The target is a HicB family antitoxin of a type II toxin-antitoxin system from the Patescibacteria group, possibly just one domain of it.

Target sequence: MPRQRIQFNLPVSILKEGKVFVAYSPAIDISTVGETFEEVQQRFEEAANIFFEETIEHQTFEEALLELGWQKENKRLVPPIVISNQTKLFSLSHDAPTPHA

The site spans strand residues Val20 and Asp29 to Gly34, loop residue Glu35, and helical residues between Arg43 and Leu68. The binder is a nanobody, numbered sequentially along its chain.

Starting binder: EVQLQASGGGFVQPGGSLRLSCAASGYTDLVLVVGWFRQAPGKEREFVSAIETYGGGKTYYADSVKGRFTISRDNSKNTVYLQMNSLRAEDTATYYCAPSDVPSRFFFPGYFDYWGQGTQVTVSS

Co-folded model of the target and the binder:
């Protein structure tokens, strides 16, 4: 028989920072870096697998997820729900020295 | 190949202090976290402290060492330090430092690579 399978959908954002790619999931608060889009995704999957394997093996799975904001619903753990992704304008005011001409 | 070498261990009486060093040979800017772990005989390797090598250098501590241990880094020497104060018998272990490219609040050993020989810290009671 195959082992019991545990499946989760994780929100993951991938950003390009200069020449590297960064993957981040707020659901488990883990980031990875890669030189290509493909590599960063593979590294993120590896890091996420380690998170779940370690927390299951040490019987801290539920505690860790609850700390990360997951909720129990009908005996299942549900990750934090992404409600919105937005770009917001922020303006700052401060006294700046007058440039010397 | 990056090699991290932990040093500065020794014998100390309870309540004493030691400062450990983690120096990199060929250290690169791609190391994002340097972590300290320790292992007593017959026990699993456990997390002690970590520091991010980017941004403001955020620090992390295991609950068992908070308030007693301080991690810091010196970028000019590519070296991370662990200042250990108020040492106790339970701090006796081999201490290891290791790099990671997985910034996380979870410091699982699987996120760290290139483990060195470690340095022995013995707190005699």
């Amino acid at each position: 028989m195959p082992r019991q399978r545990i499946q989760f959908n994780l929100p993951v954002s991938i950003l390009k920072e200069g020449k590297v790619f960064v993957a981040y999931s707020p659901a488990i608060d883990i980031s990875t870096v890669g030189e290509t889009f493909e590599e960063v995704q593979q590294r993120f999957e590896e890091a996420a697998n380690i998170f779940f394997e370690e927390t299951i093996e040490h019987q801290t799975f539920e505690e860790a997820l609850l700390e990360l904001g997951w909720q129990k619903e009908n005996k299942r753990l549900v990750p934090p729900i992404v409600i919105s992704n937005q770009t917001k304008l922020f303006s700052l005011s401060h006294d700046a020295p007058t440039p010397h001409a | 190949e990056v090699q991290l070498q932990a040093s500065g261990g020794g014998f100390v009486q309870p309540g004493g202090s030691l400062r450990l060093s983690c120096a990199a040979s060929g250290y690169t800017d791609l190391v994002l976290v340097v972590g300290w772990f320790r292992q007593a005989p017959g026990k699993e390797r456990e997390f002690v402290s970590a520091i991010e090598t980017y941004g403001g250098g955020k620090t992390y501590y295991a609950d068992s060492v908070k308030g007693r241990f301080t991690i810091s880094r010196d970028n000019s020497k590519n070296t991370v330090y662990l200042q250990m104060n108020s040492l106790r018998a339970e701090d006796t272990a081999t201490y290891y430092c290791a790099p990671s490219d997985v910034p996380s609040r979870f410091f699982f050993p699987g996120y760290f690579d290139y483990w060195g020989q470690g340095t022995q810290v013995t707190v005699s009671s």

All structures and outcomes here reflect a computer model's view of the interface, not laboratory measurements. Changes are always to the binder, and the contact partners named belong to the target.

## Variant 1

The starting binder has no reliable pose, so its contacts are unknown. What happens in CDR3 with glutamate in place of Pro103, glutamine in place of Arg105 and leucine in place of Phe106?

The variant is inferior by the score. It too lacks a dependable pose, leaving no contacts to explain why.

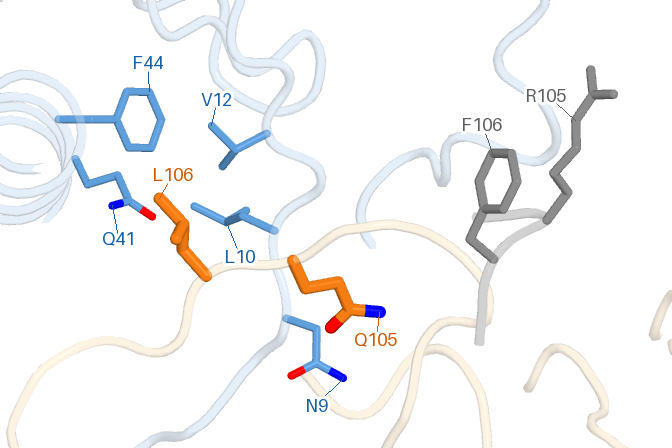
Leu106 and Gln105 near target Asn9, Leu10, Val12, Gln41 and Phe44, with the old binder laid onto the new pose (old side chains gray, new orange, target blue). Each close-up shows one of several predicted models, with close polar atoms joined by dashes; the text counts only contacts that most of the models share.

## Variant 2

How does the starting binder fare with aspartate in place of Pro103, glycine in place of Arg105 and leucine in place of Phe108?

It outperforms in silico and becomes the running best. A pose emerges: Asp103 forms a backbone-to-backbone hydrogen bond with target Ser31, Gly105 grazes Asp29, and Leu108 rests against Ile50 and Glu54. Removing proline frees a backbone NH, which may help strand pairing, though no change is isolated.

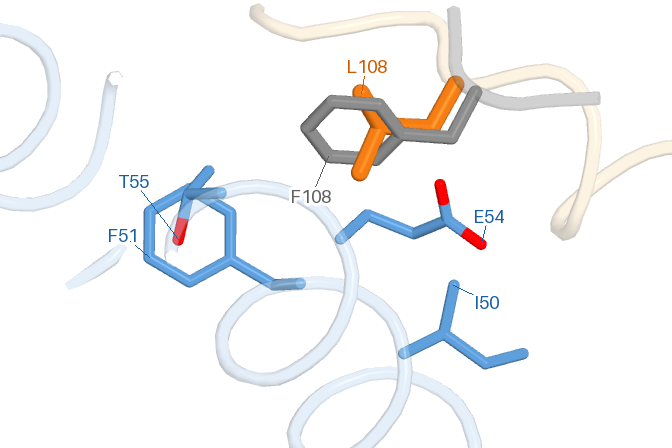
Leucine in place of Phe108, beside target Ile50, Phe51, Glu54 and Thr55.

## Variant 3

What about glutamine in place of Asp29 and valine in place of Leu32, both in CDR1, plus glutamate in place of Gly110 in CDR3? Binder Asp29 brushes target Val20 and Val33, Leu32 covers Ser31 to Val33, and Gly110 skims Ile50.

This is predicted to destabilize the complex severely, and no reliable pose remains. Valine may reach the strand poorly, or glutamate may repel the acidic helix.

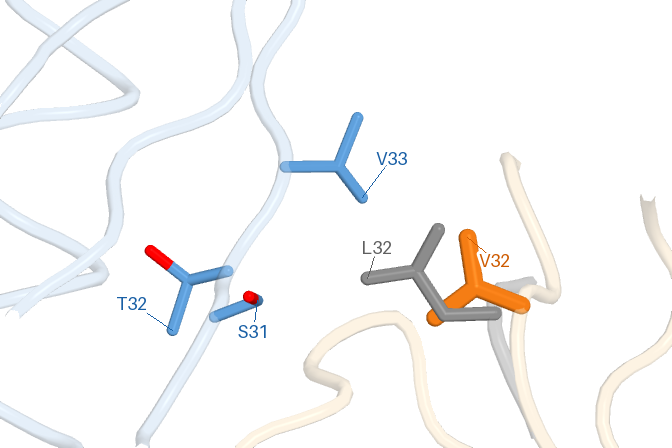
Valine in place of Leu32 by target Ser31, Thr32 and Val33, laid onto the earlier pose.

## Variant 4

What follows from tyrosine in place of both Asp103 and Ser104, and methionine in place of Phe106? Asp103 bonds to target Ser31, Ser104 lightly touches Asp29 and Ile30, and Phe106 lies against Phe51, Ala64 and Leu68.

The variant underperforms badly in silico, with no trustworthy placement. Two added rings may crowd the target's strand.

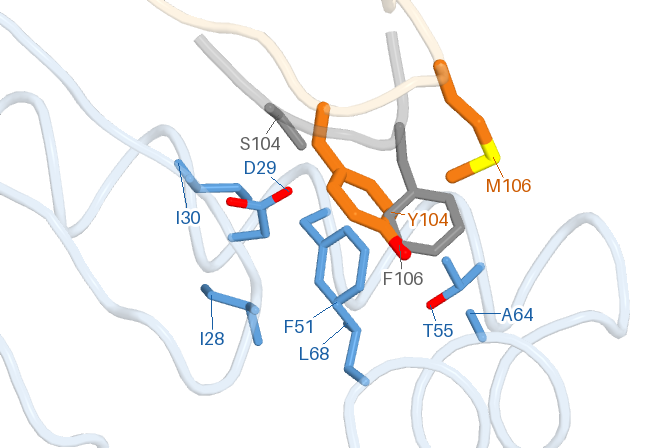
Met106 and Tyr104 with target Asp29, Ile30, Phe51, Ala64 and Leu68.

## Variant 5

Binder Tyr111, in CDR3, packs against target Ala47 and Ile50 and hydrogen-bonds to Ala47's backbone, while Asp103 pairs with Ser31. What do asparagine in place of Asp103 and aspartate in place of Tyr111 do?

The result is far inferior by the score, and its pose is uncertain. Trading a ring for a short acid against nonpolar residues seems the likelier cause.

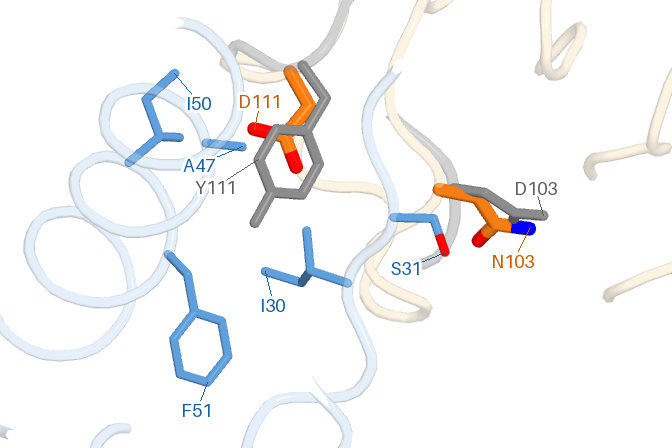
Asp111 and Asn103 near target Ser31, Ala47 and Ile50, laid onto the earlier pose.

## Variant 6

Leu108 contacts target Ile50 and Glu54. What does phenylalanine in place of Leu108, restoring the original residue, do?

This single change is predicted to stabilize the complex and is carried forward. The ring keeps both contacts and adds target Phe51, suggesting that it fills this helical surface better.

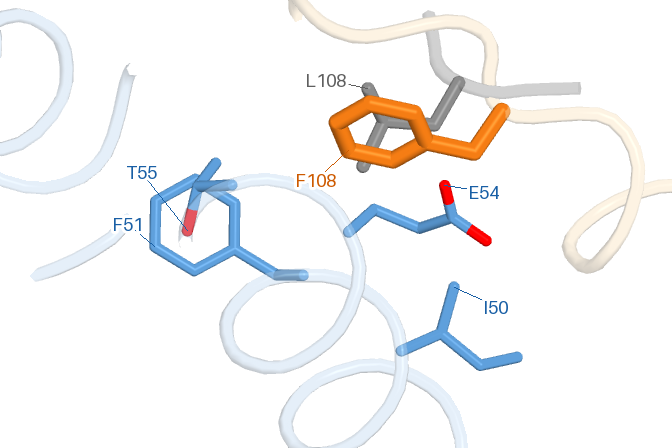
Phenylalanine in place of Leu108, beside target Ile50, Phe51 and Glu54.

## Variant 7

What comes of serine in place of Asp101, proline in place of Asp103 and arginine in place of Gly105? Asp101, in CDR3, pairs backbones with target Val33 and both packs and forms a salt bridge with Arg43. Asp103 pairs with Ser31, and Gly105 grazes Asp29.

In silico, the variant underperforms by a wide margin and cannot be placed reliably. Proline, lacking a backbone NH, plausibly disrupts the pairing.

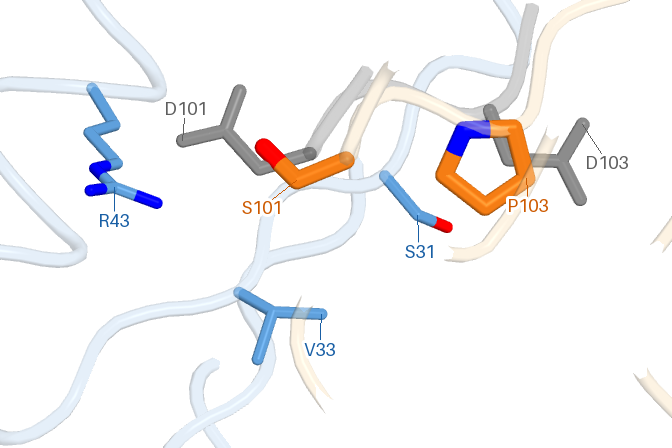
Ser101 and Pro103 with target Ser31, Val33 and Arg43.

## Variant 8

How do glycine in place of Leu30, leucine in place of Phe108 and arginine in place of Tyr111 fare? Leu30, in CDR1, covers target Val33 to Glu35; Phe108 meets Ile50, Phe51 and Glu54; Tyr111 holds Ala47 and Ile50.

Strong destabilization is predicted, and the pose dissolves. Nonpolar packing probably suffers at all three positions.

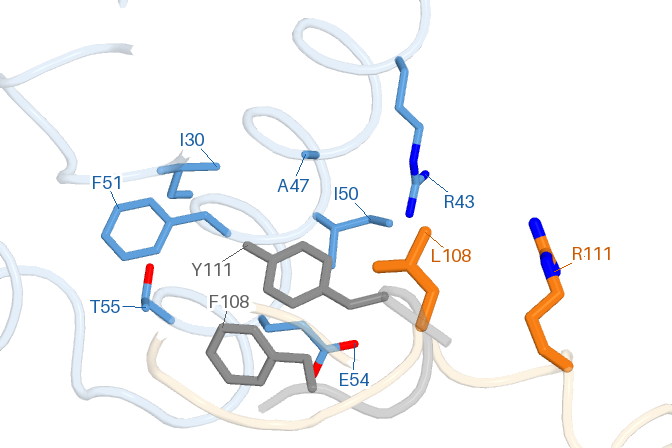
Leu108 and Arg111 near target Ala47, Ile50, Phe51 and Glu54, laid onto the earlier pose.

## Variant 9

Asp101 engages target Val33 and Arg43, while Gly110 only skims Ile50. What happens with asparagine in place of Asp101 and arginine in place of Gly110?

Superior by the score, this becomes the running best. Asn101 keeps the backbone bond but loses Arg43. Arg110 lies along Ile50 and Glu54 and forms salt bridges with Glu53 and Glu54, while Phe108 leaves Ile50. The new charge pairs may outweigh the lost one, though neither change is tested alone.

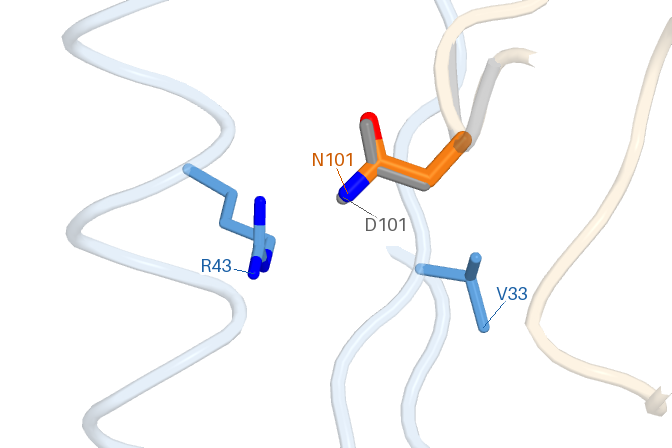
Asparagine in place of Asp101, with target Val33 and Arg43.

## Variant 10

Leu30 now touches target Val20 and Val33 to Glu35, and Phe108 touches Phe51 and Glu54. What about phenylalanine in place of Leu30 and leucine in place of Phe108?

The pair is much inferior by the score, with no credible pose. Leu108 was already the weaker choice, and a ring at position 30 may fit poorly.

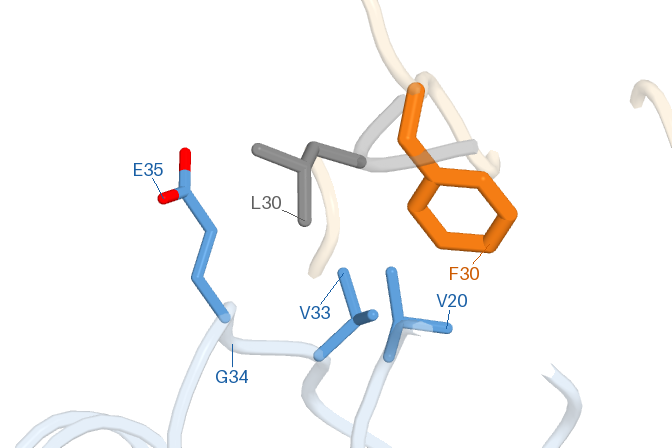
Phenylalanine in place of Leu30 by target Val20, Val33, Gly34 and Glu35, laid onto the earlier pose.

## Variant 11

Asn101 pairs backbones with target Val33. How does leucine in place of Asn101 compare?

It underperforms in silico. Leucine packs against Val33 and Arg43, but the hydrogen bond disappears, and the packing apparently cannot compensate.

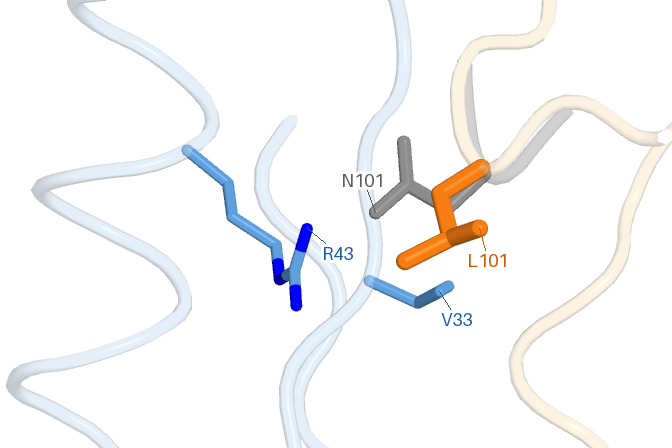
Leucine in place of Asn101, with target Val33 and Arg43.

## Variant 12

What do arginine in place of Gly105 and serine in place of Asp113 bring to CDR3? Gly105 grazes target Asp29; Asp113 has no lasting contact.

Together they are predicted to stabilize the complex, giving a new running best. The restored Arg105 forms salt bridges with target Asp29 and Glu67 and leans on Leu68. Ser113 stays clear of the target, so arginine is the likelier contributor, although this is unproven.

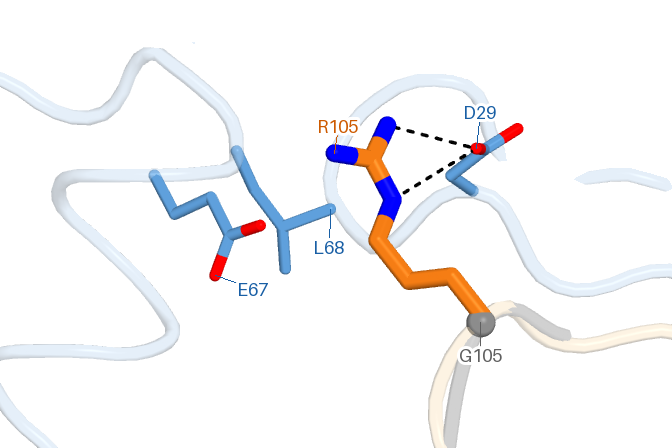
Arginine in place of Gly105, with target Asp29, Glu67 and Leu68.

## Variant 13

Ser104 brushes target Asp29 and Ile30, and Phe106 meets Phe51, Ala64 and Leu68. What follows from glycine in place of Ser104 and valine in place of Phe106?

The score is essentially level, and the running best stays. Gly104 skims Asp29, Val106 has no persistent partner, and Arg105 gains packing against Asp29. The ring at 106 seems dispensable here.

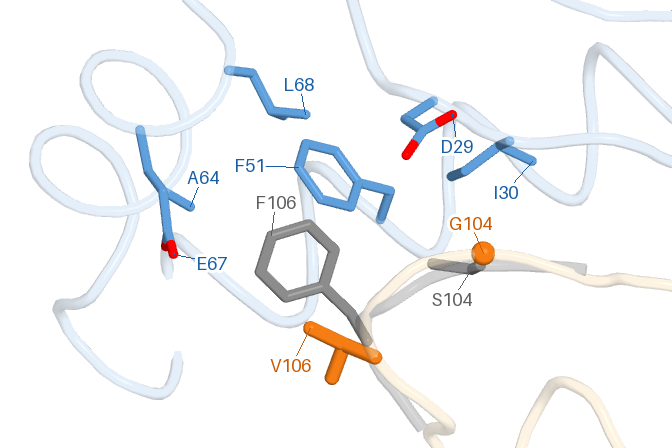
Val106 and Gly104 with target Asp29, Ile30, Phe51, Ala64 and Leu68.

## Variant 14

What happens with methionine in place of Phe108 and arginine in place of Tyr111? Phe108 contacts target Phe51 and Glu54, and Tyr111 contacts Ala47 and Ile50.

The variant underperforms heavily in silico and has no settled pose. Flexible chains may substitute poorly for rings against this helix.

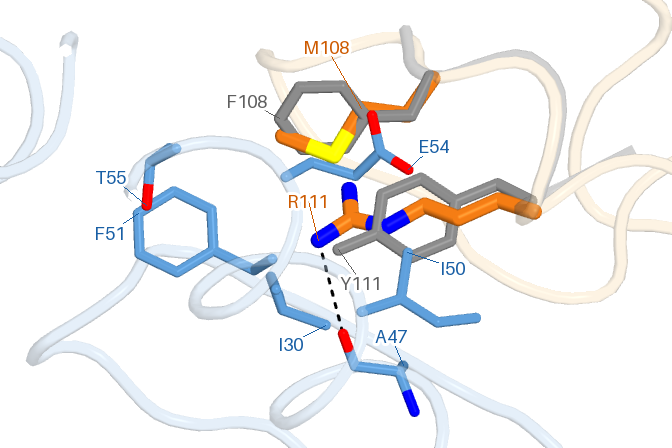
Arg111 and Met108 with target Ala47, Ile50, Phe51 and Glu54.

## Variant 15

At those same helix contacts, how do valine in place of Phe108 and isoleucine in place of Tyr111 fare?

They are far inferior by the score. Val108 keeps only target Glu54 and Ile111 only Ile50, losing the Ala47 hydrogen bond. Hydrophobicity alone appears insufficient.

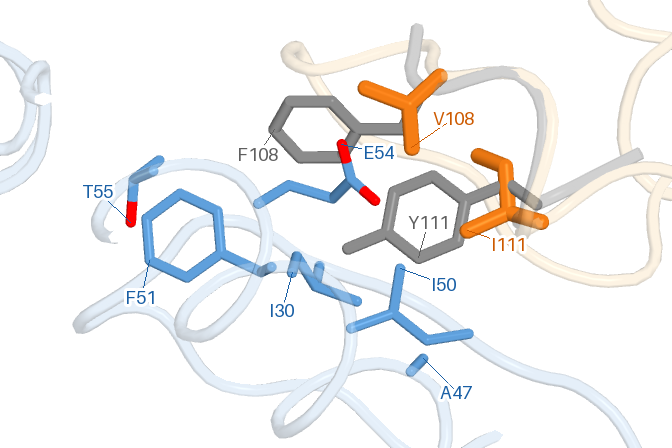
Ile111 and Val108 with target Ala47, Ile50, Phe51 and Glu54.

## Variant 16

Asp103 pairs with target Ser31. What does lysine in place of Asp103 do?

Predicted stability is about unchanged, so aspartate stays. The backbone bond survives the charge reversal, suggesting that charge matters little here. Elsewhere, Asn101 gains packing with target Arg43 and Arg105 with Asp29, while Leu32 loses Thr32.

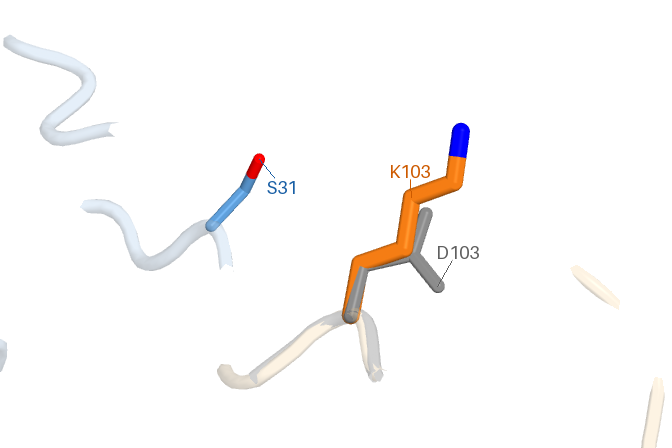
Lysine in place of Asp103, beside target Ser31.

## Variant 17

What about arginine in place of Ser104, tyrosine in place of Phe106 and leucine in place of Phe108? Ser104 skims target Asp29 and Ile30, Phe106 meets Phe51, Ala64 and Leu68, and Phe108 meets Phe51 and Glu54.

Marked destabilization is predicted. Arg104 contacts target Tyr24, Asp29 and Ile30, forming a salt bridge with Asp29, against which Arg105 also packs. Tyr106 trades Ala64 for Ile30, and Leu108 loses Phe51. That loss may contribute, but the contacts do not explain so large a drop.

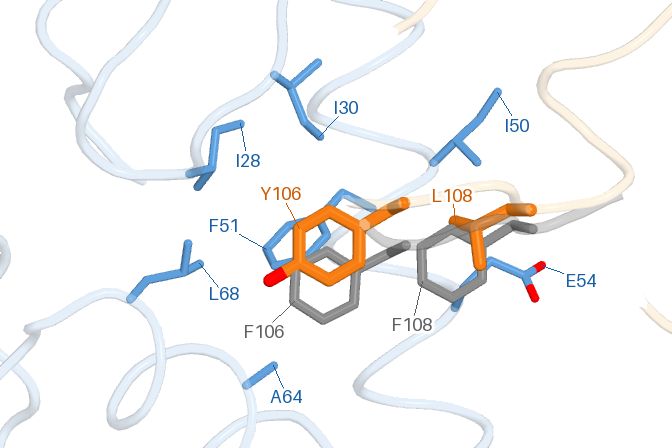
Tyr106 and Leu108 with target Ile30, Phe51, Glu54, Ala64 and Leu68.

## Variant 18

Val102, in CDR3, sits against target Thr32 and Ala47, and Ser104 brushes Asp29 and Ile30. What comes of threonine in place of Val102 and arginine in place of Ser104?

By the score, this is greatly inferior. Thr102 keeps only Thr32, Arg104 packs against Ile30, and Phe106 loses Leu68. A hydroxyl may suit position 102 poorly, or arginine may displace the loop.

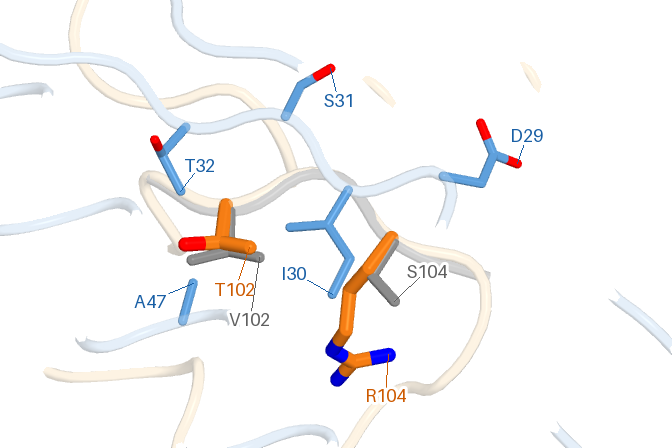
Thr102 and Arg104 with target Asp29, Ile30, Thr32 and Ala47.

## Variant 19

Phe106 touches target Phe51, Ala64 and Leu68. How does methionine in place of Phe106 compare?

It performs comparably in silico and is not kept. Methionine retains Phe51 and reaches Thr55 instead of the other two, again suggesting a tolerant position.

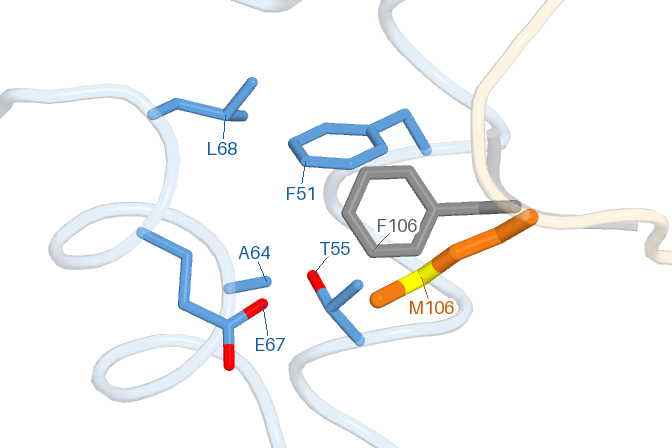
Methionine in place of Phe106, with target Phe51, Thr55, Ala64 and Leu68.

## The overall best

Variant 12 is the best design, far superior to the start by the score, though its predicted interface is only moderately confident. It differs from the start at Asn101, Asp103, Arg110 and Ser113.

Final binder: EVQLQASGGGFVQPGGSLRLSCAASGYTDLVLVVGWFRQAPGKEREFVSAIETYGGGKTYYADSVKGRFTISRDNSKNTVYLQMNSLRAEDTATYYCAPSNVDSRFFFPRYFSYWGQGTQVTVSS

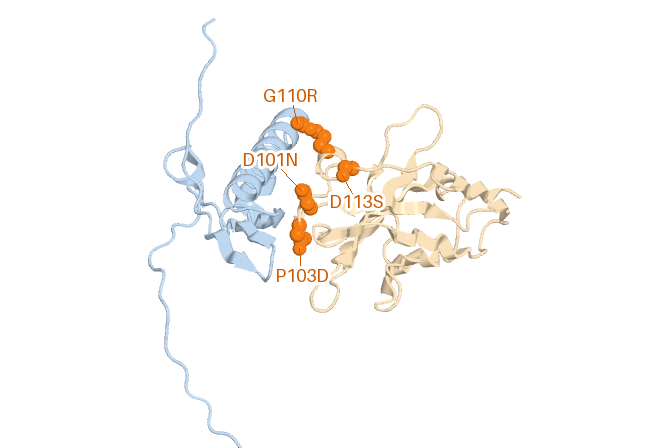
The final complex, with the target pale blue, the binder pale orange and side chains that differ from the start as orange spheres.

## What this target wants

The predictions favor a CDR3 that pairs backbones with target Val33 and Ser31 through binder positions 101 and 103. Asparagine suits 101 better than leucine, while 103 accepts aspartate or lysine. Along the helices, they favor aromatic Phe108 against target Phe51 and Tyr111 against Ala47 and Ile50, with Arg105 reaching Asp29 and Glu67, and Arg110 reaching Glu53 and Glu54. Binder Leu30, Leu32 and Val102 supply nonpolar packing along the strand, and position 106 tolerates other hydrophobic residues.

The predictions disfavor giving up the ring at 108. They also point away from replacing Leu30, Leu32, Val102 or Tyr111, and from proline at 103, bulk at 104 and an acid at 110, although these warnings rest on variants with several changes at once.